User: How does a binder grip a site that mixes greasy side chains, an exposed strand backbone and scattered charges? The target is a methylmalonyl-CoA mutase protein from Nitrososphaerota, possibly a single domain, and the binder is a nanobody.

Target: MKQKAQTRNIKILVAKLGLDGHDRGALVLCRAFRDAGMEVIYSGLFATPERVAQIAEDEDVDAIAMSLLNGAHGTLFPRVVKALKKKKINDVLVVGGGVIPEIDHKDLIKAGVDHVFGPGTPLPTIIDHINTGVAKLRKI

Starting nanobody: QVQLQESGGGLVQAGGSLRLSCVASGRTSDLIDFVWFRQAPGKERKFVAAITPEGTYYAESVKGRFTISRDNAKNTVHLQMNSLKPEDTAVYYCHSFSLRGGEEYWGKGTQVTVSS

Structure prediction before any mutation:
Amino acid sequence: MKQKAQTRNIKILVAKLGLDGHDRGALVLCRAFRDAGMEVIYSGLFATPERVAQIAEDEDVDAIAMSLLNGAHGTLFPRVVKALKKKKINDVLVVGGGVIPEIDHKDLIKAGVDHVFGPGTPLPTIIDHINTGVAKLRKI
Amino acid sequence: QVQLQESGGGLVQAGGSLRLSCVASGRTSDLIDFVWFRQAPGKERKFVAAITPEGTYYAESVKGRFTISRDNAKNTVHLQMNSLKPEDTAVYYCHSFSLRGGEEYWGKGTQVTVSS
């Protein structure tokens, strides 16, 4: 564990997309990421994909964790990726989670989402993946 | 270090009106959204209305009857409730969270009782 002083904290945007008024899951992620030592930015409720990309640009985040409970992931997650590409942002890890059927995971990956976590994925597993993925991007 | 305090609840006849207020105090500059939730006895807490930088949002059951508004000078959010129904009876909670850190805050709630 010996390179802690040389690794800057991960800045992560927790994004709550769409017309979903249920924010408990996203705020649980915010708490877990803070406890893991990350700098957390939270999009608020009802964020559009374009606003998420704008926040990511303005705050210069390392990662975006997208949370959604209402099944609109097939449209909204790819729109975040498209908005990032339009801004020429290529160095941000983009992960998604929530109630996302496994059959949809491959389509989201094809659309440019870096990873999709199934329901019930333990928080430490999510955190480890984000740490690893951001470290990979920083080496390039 | 944010405190939210609701007021304005009470007993009202069906068809009547109430105006709820939520006053935010403490380190409020980083609060971005304000949300009203309500909880009827024995039921889970449900979304009612939100005011965000992008606009206002309402649960379908209150759309057209309730209006959320914000007075930034007083750090106060209001919920104007018109055409009240017995089904609106609940404890109403003010909720917010910070942009930086995503820390959540809840008020203690205010009781609204709508009699038929």

Advisor: It has to cover the greasy patches while satisfying the polar groups. The nanobody's CDR3 loop pairs with the backbone of target Val40 and Tyr42 and forms salt bridges to target Arg34 and Glu59. CDR1, CDR2 and a framework residue surround target Leu45 and Phe46. Numbering is sequential along each chain, with no antibody scheme. All structures and effects here are computed predictions, untested by experiment.

User: Does the I32S+F97V mutant gain or lose affinity compared with the start?

Advisor: It gains predicted affinity and becomes the working design. Binder Ile32 only grazes the target, and Ser32 makes no lasting contact. Binder Val97 keeps the phenylalanine's packing against target Leu27 and Tyr42 but gives up Leu45, which also loses binder Val35. Binder Leu99 shifts from target Ile41 to Tyr42. These contacts don't explain the gain, and neither edit can be credited alone.

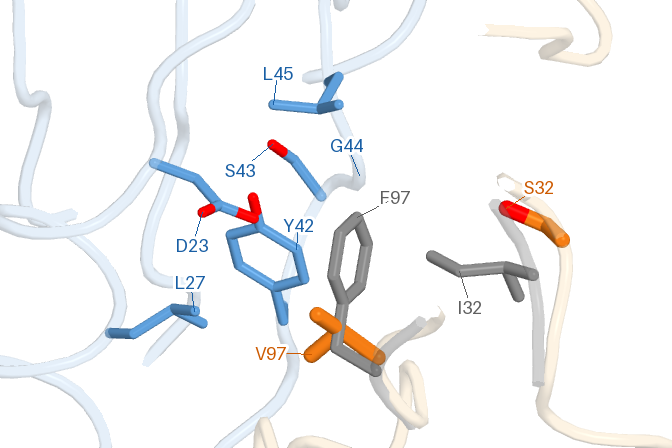
I32S+F97V near target Leu27, Tyr42 and Leu45, with old side chains gray, new ones orange and target residues blue. These views use one predicted model apiece and draw its polar contacts as dashes; a bond that most other predictions lack is treated as absent in the text.

User: Tell me whether L99F+G101L affects binding.

Advisor: It seems to: modelled binding weakens. Binder Phe99 keeps the backbone hydrogen bond to target Tyr42 and now lies against Ile41, Ile55 and Glu59. Binder Leu101 still bonds to target Arg34 but loses glycine's backbone pairing with Val40. That loss may outweigh the extra packing.

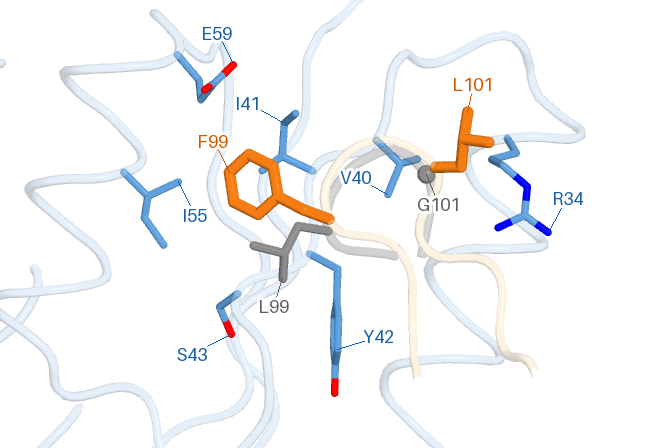
L99F+G101L with target Arg34, Val40, Ile41, Tyr42, Ile55 and Glu59.

User: Does E54D leave binding intact?

Advisor: Yes, essentially untouched in the prediction. Binder Glu54 only skims target Phe46, Thr48 and Arg51, while the shorter aspartate forms a salt bridge with Arg51. An exposed ion pair may barely repay the water it displaces. The working design keeps Glu54.

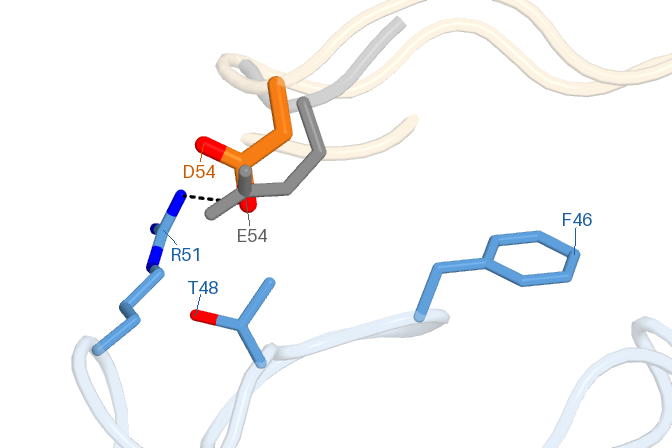
E54D beside target Phe46, Thr48 and Arg51.

User: Does D33S+Y57K compromise binding relative to the working design?

Advisor: Yes, it is predicted to. Binder Asp33 hydrogen-bonds to the backbone of target Leu45, which serine hardly reaches. Binder Lys57 still rests on target Phe46, but a flexible, charged chain probably suits that ring less than tyrosine does. Elsewhere, binder Pro53 meets target Arg51, and binder Leu99 stops packing against target Tyr42. Either edit could be responsible.

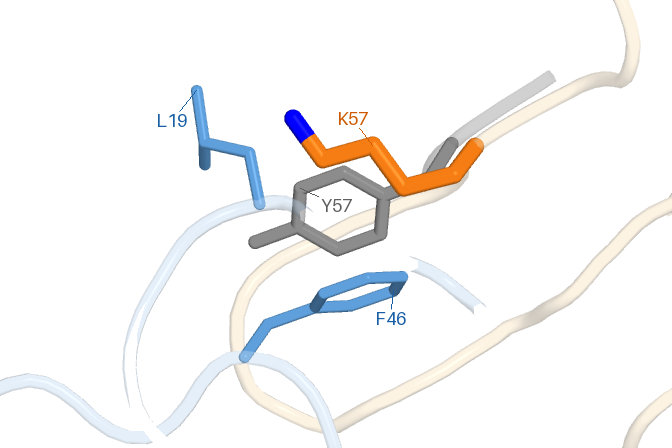
Y57K with target Leu19 and Phe46.

User: Should D33G+T52K+L99D be considered a downgrade?

Advisor: Yes, a large predicted downgrade, with no reliable bound arrangement. In the working design, binder Asp33 bonds to target Leu45, binder Thr52 touches target Phe46, and binder Leu99 lies along target Tyr42. Removing a hydrogen-bonding side chain while placing charges beside two aromatic rings is plausibly costly, though the effects can't be separated.

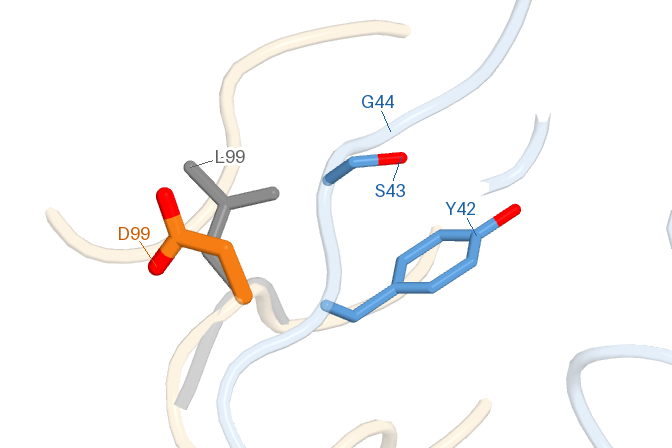
L99D laid onto the earlier design's pose, near target Tyr42, Ser43 and Gly44.

User: If E103N went into the binder, would the complex be more or less stable?

Advisor: About equally stable, as modelled. Binder Glu103 leans on target Arg34, whereas asparagine only brushes it, and binder Leu99 loses its packing with target Tyr42. The charge appears dispensable, but the edit isn't carried forward.

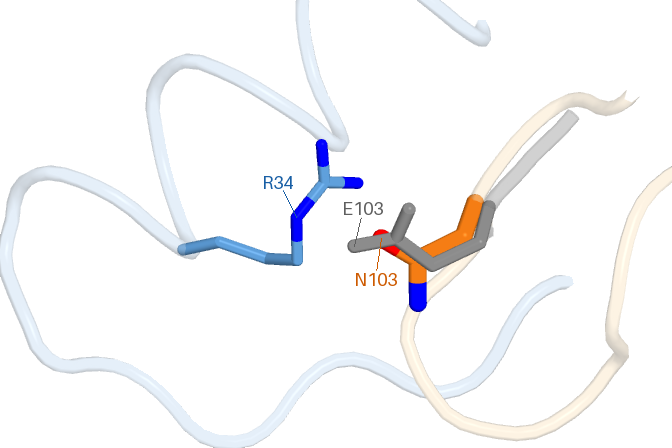
E103N next to target Arg34.

User: Does the R100N mutant gain or lose affinity?

Advisor: It loses predicted affinity. Binder Arg100 does two jobs, lying against target Ile41 and pairing its charge with Glu59. Short, neutral asparagine does neither and just grazes target Val40 and Ile41, suggesting that reach and positive charge are useful here.

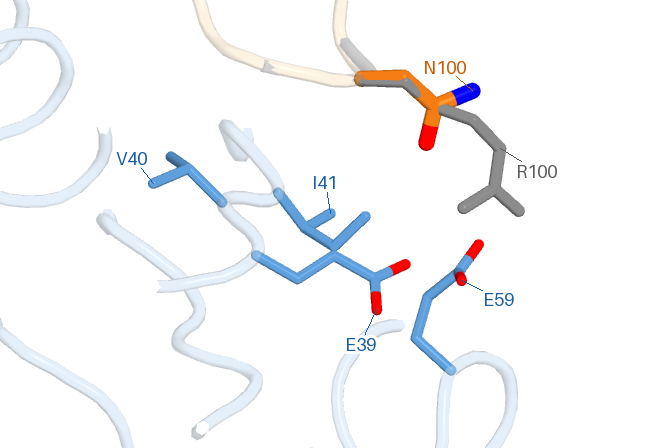
R100N with target Glu39, Val40, Ile41 and Glu59.

User: Tell me whether Y57L+G102K affects binding.

Advisor: It seems to: predicted binding weakens sharply, and the nanobody can't be placed with confidence. Binder Tyr57 normally covers target Phe46, while binder Gly102 sits lightly against target Leu27, Cys30, Arg34 and Tyr42. Lysine might crowd that spot and repel the arginine, but losing the aromatic ring could also matter.

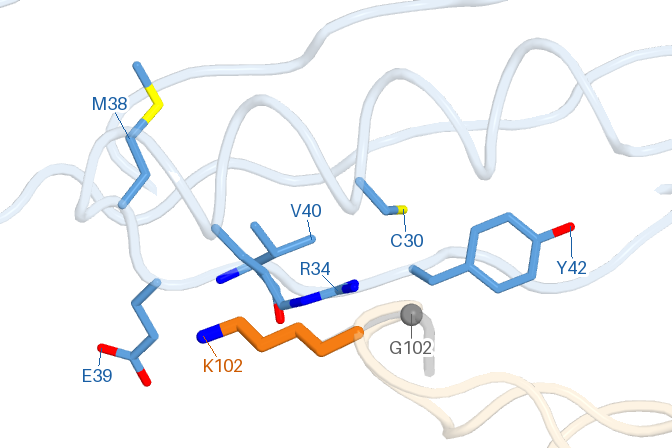
G102K laid onto the earlier design's pose, near target Cys30, Arg34, Val40 and Tyr42.

User: Does T52S+G101V leave binding intact?

Advisor: No, it severely impairs computed binding, leaving no trustworthy complex to inspect. Serine removes a methyl group from binder Thr52, which touches target Phe46. Valine adds a branched side chain where binder Gly101 bonds through its backbone to target Arg34 and Val40. As with G101L, bulk may disturb that close approach, though again a second edit is involved.

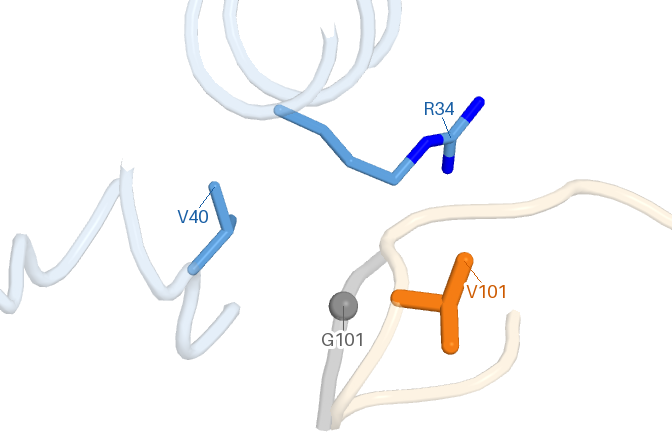
G101V with target Arg34 and Val40.

User: Does L99Y compromise binding?

Advisor: No, it's a predicted improvement, and it joins the working design. Like leucine, binder Tyr99 pairs with the backbone of target Tyr42. Its ring trades packing on that residue for target Ile41, Ile55 and Glu59, and its hydroxyl hydrogen-bonds to Glu59. Tyrosine seems suited to a greasy patch with an acidic rim. Phenylalanine reaches the same patch, which casts more suspicion on G101L in that earlier pair.

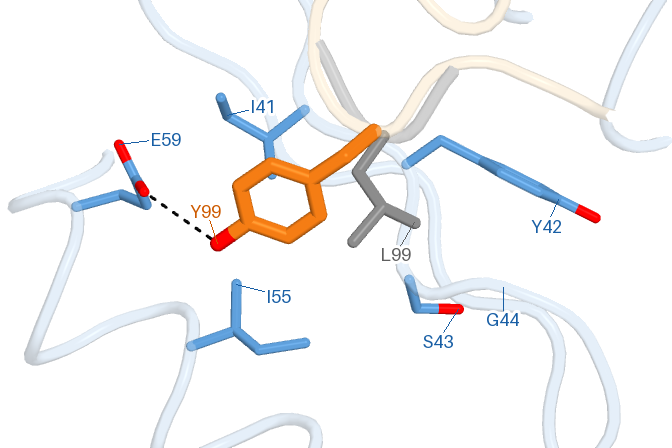
L99Y among target Ile41, Tyr42, Ile55 and Glu59.

User: Is V97Y a downgrade from this working design?

Advisor: No, essentially a lateral move in the prediction. Binder Val97 touches target Leu27 and Tyr42. Tyrosine keeps Tyr42, exchanges Leu27 for Gly44 and bonds to the target's Leu45 backbone, while binder Asp33 loses contact with target Gly44. The gains and losses may cancel, and Val97 stays.

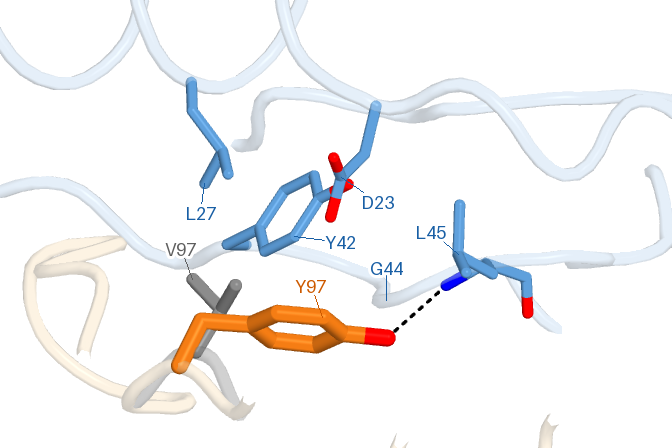
V97Y with target Leu27, Tyr42, Gly44 and Leu45.

User: With Y99W, would the complex be more or less stable?

Advisor: Less stable, by prediction. Binder Trp99 retains the backbone pairing and touches target Ile41 and Glu59, but loses Ile55 and the hydrogen bond to Glu59. Neighbouring binder Arg100 also loses its packing and salt bridge. The larger ring may fit poorly enough to displace it.

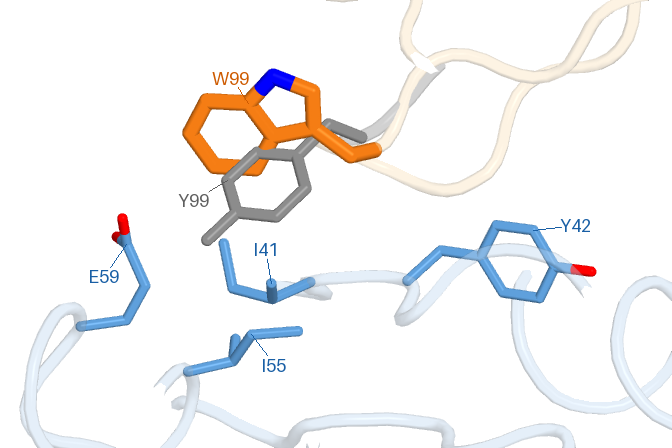
Y99W with target Ile41, Tyr42, Ile55 and Glu59.

User: Explain whether S32V+E54D+S98T gains or loses affinity.

Advisor: It gains predicted affinity, and all three edits are carried forward. Binder Val32 settles against target Tyr42 and Gly44, where serine has no steady contact. Binder Glu54 by now already packs and pairs with target Arg51, and aspartate does the same. Binder Thr98, like serine, scarcely meets target Tyr42. Valine's added packing is a plausible explanation, but no mutant isolates it.

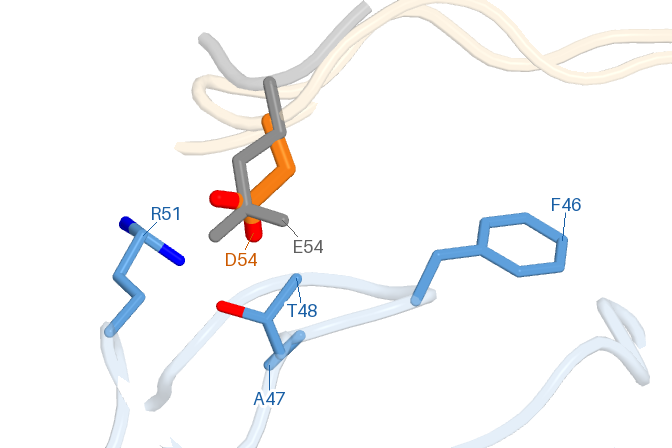
E54D near target Phe46, Ala47, Thr48 and Arg51.

User: Tell me whether V32E+G101S affects binding.

Advisor: It seems to: modelled binding weakens greatly. Binder Glu32 abandons valine's packing on target Tyr42 and Gly44 for a salt bridge with Arg51. Binder Ser101 keeps both of glycine's backbone bonds, and binder His95 gains a hydrogen bond to target Asp23. The contacts don't readily explain so large a drop, though desolvating the glutamate or straining the loop might.

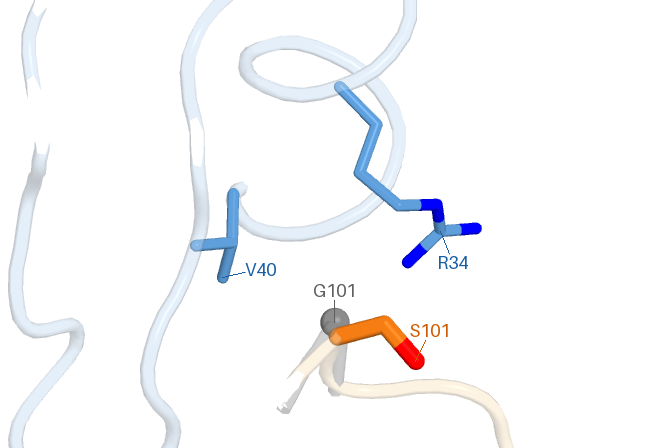
G101S beside target Arg34 and Val40.

User: Does V35E leave binding intact?

Advisor: No, it is expected to impair binding. Binder Val35 and its replacement both touch target Leu45, so the difference is probably chemical: a carboxylate gives up water there, and leucine offers no polar partner in return.

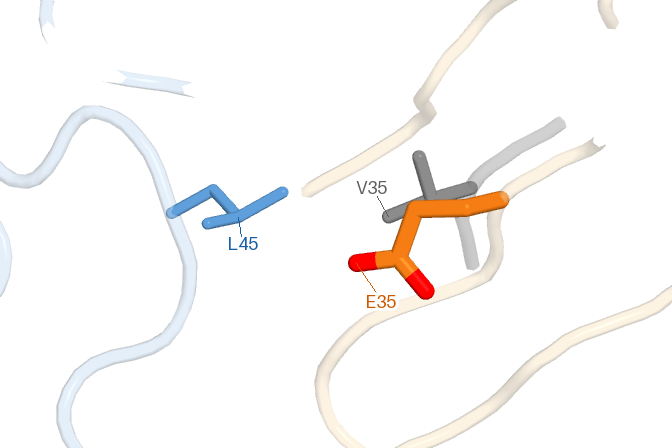
V35E against target Leu45.

User: Does T52I compromise binding?

Advisor: Yes, in the prediction it does. Binder Thr52 now rests on target Leu45, whereas isoleucine contacts Phe46. Binder Asp33 and Tyr57 gain packing on target Leu45 and Leu19 respectively. However, binder Ala50 loses target Phe46, and binder Pro53 and Asp54 stop packing against target Arg51. The extra bulk may shift CDR2 unfavorably, and Thr52 stays.

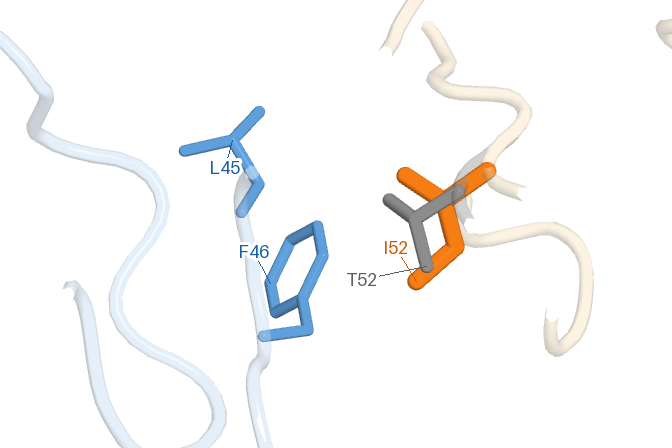
T52I with target Leu45 and Phe46.

User: Which design comes out best overall?

Advisor: The one carrying I32V+E54D+F97V+S98T+L99Y relative to the start. It is predicted to bind far better, with a confidently modelled interface.

Final nanobody: QVQLQESGGGLVQAGGSLRLSCVASGRTSDLVDFVWFRQAPGKERKFVAAITPDGTYYAESVKGRFTISRDNAKNTVHLQMNSLKPEDTAVYYCHSVTYRGGEEYWGKGTQVTVSS

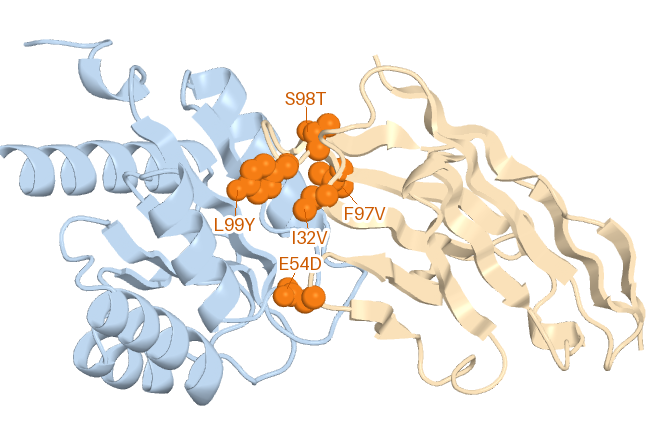
The whole final complex, with the target pale blue, the binder pale orange and side chains that differ from the start as orange spheres.

User: What does this target want from a binder?

Advisor: The predictions favor a CDR3 that pairs with the target's strand, through binder position 99 to target Tyr42 and binder position 101 to target Val40. Tyrosine does best at 99, covering target Ile41 and Ile55 while bonding to Glu59, and binder Arg100 adds a salt bridge to that same glutamate. Glycine looks safest at binder 101 and 102, although every replacement comes alongside another edit.

Around target Tyr42 through Phe46, they favor compact binder residues such as Val32, Val35 and Thr52, with Asp33 for a hydrogen bond and Tyr57 for aromatic packing. The evidence for 32, 33 and 57 comes from combined edits. The binder has more latitude at 97 (valine or tyrosine), 54 (either acid) and 103 (glutamate or asparagine).

They disfavor new charges against the hydrophobic patches, a short neutral residue at binder 100, and extra bulk such as tryptophan at 99 or isoleucine at 52 that costs neighbouring residues their contacts.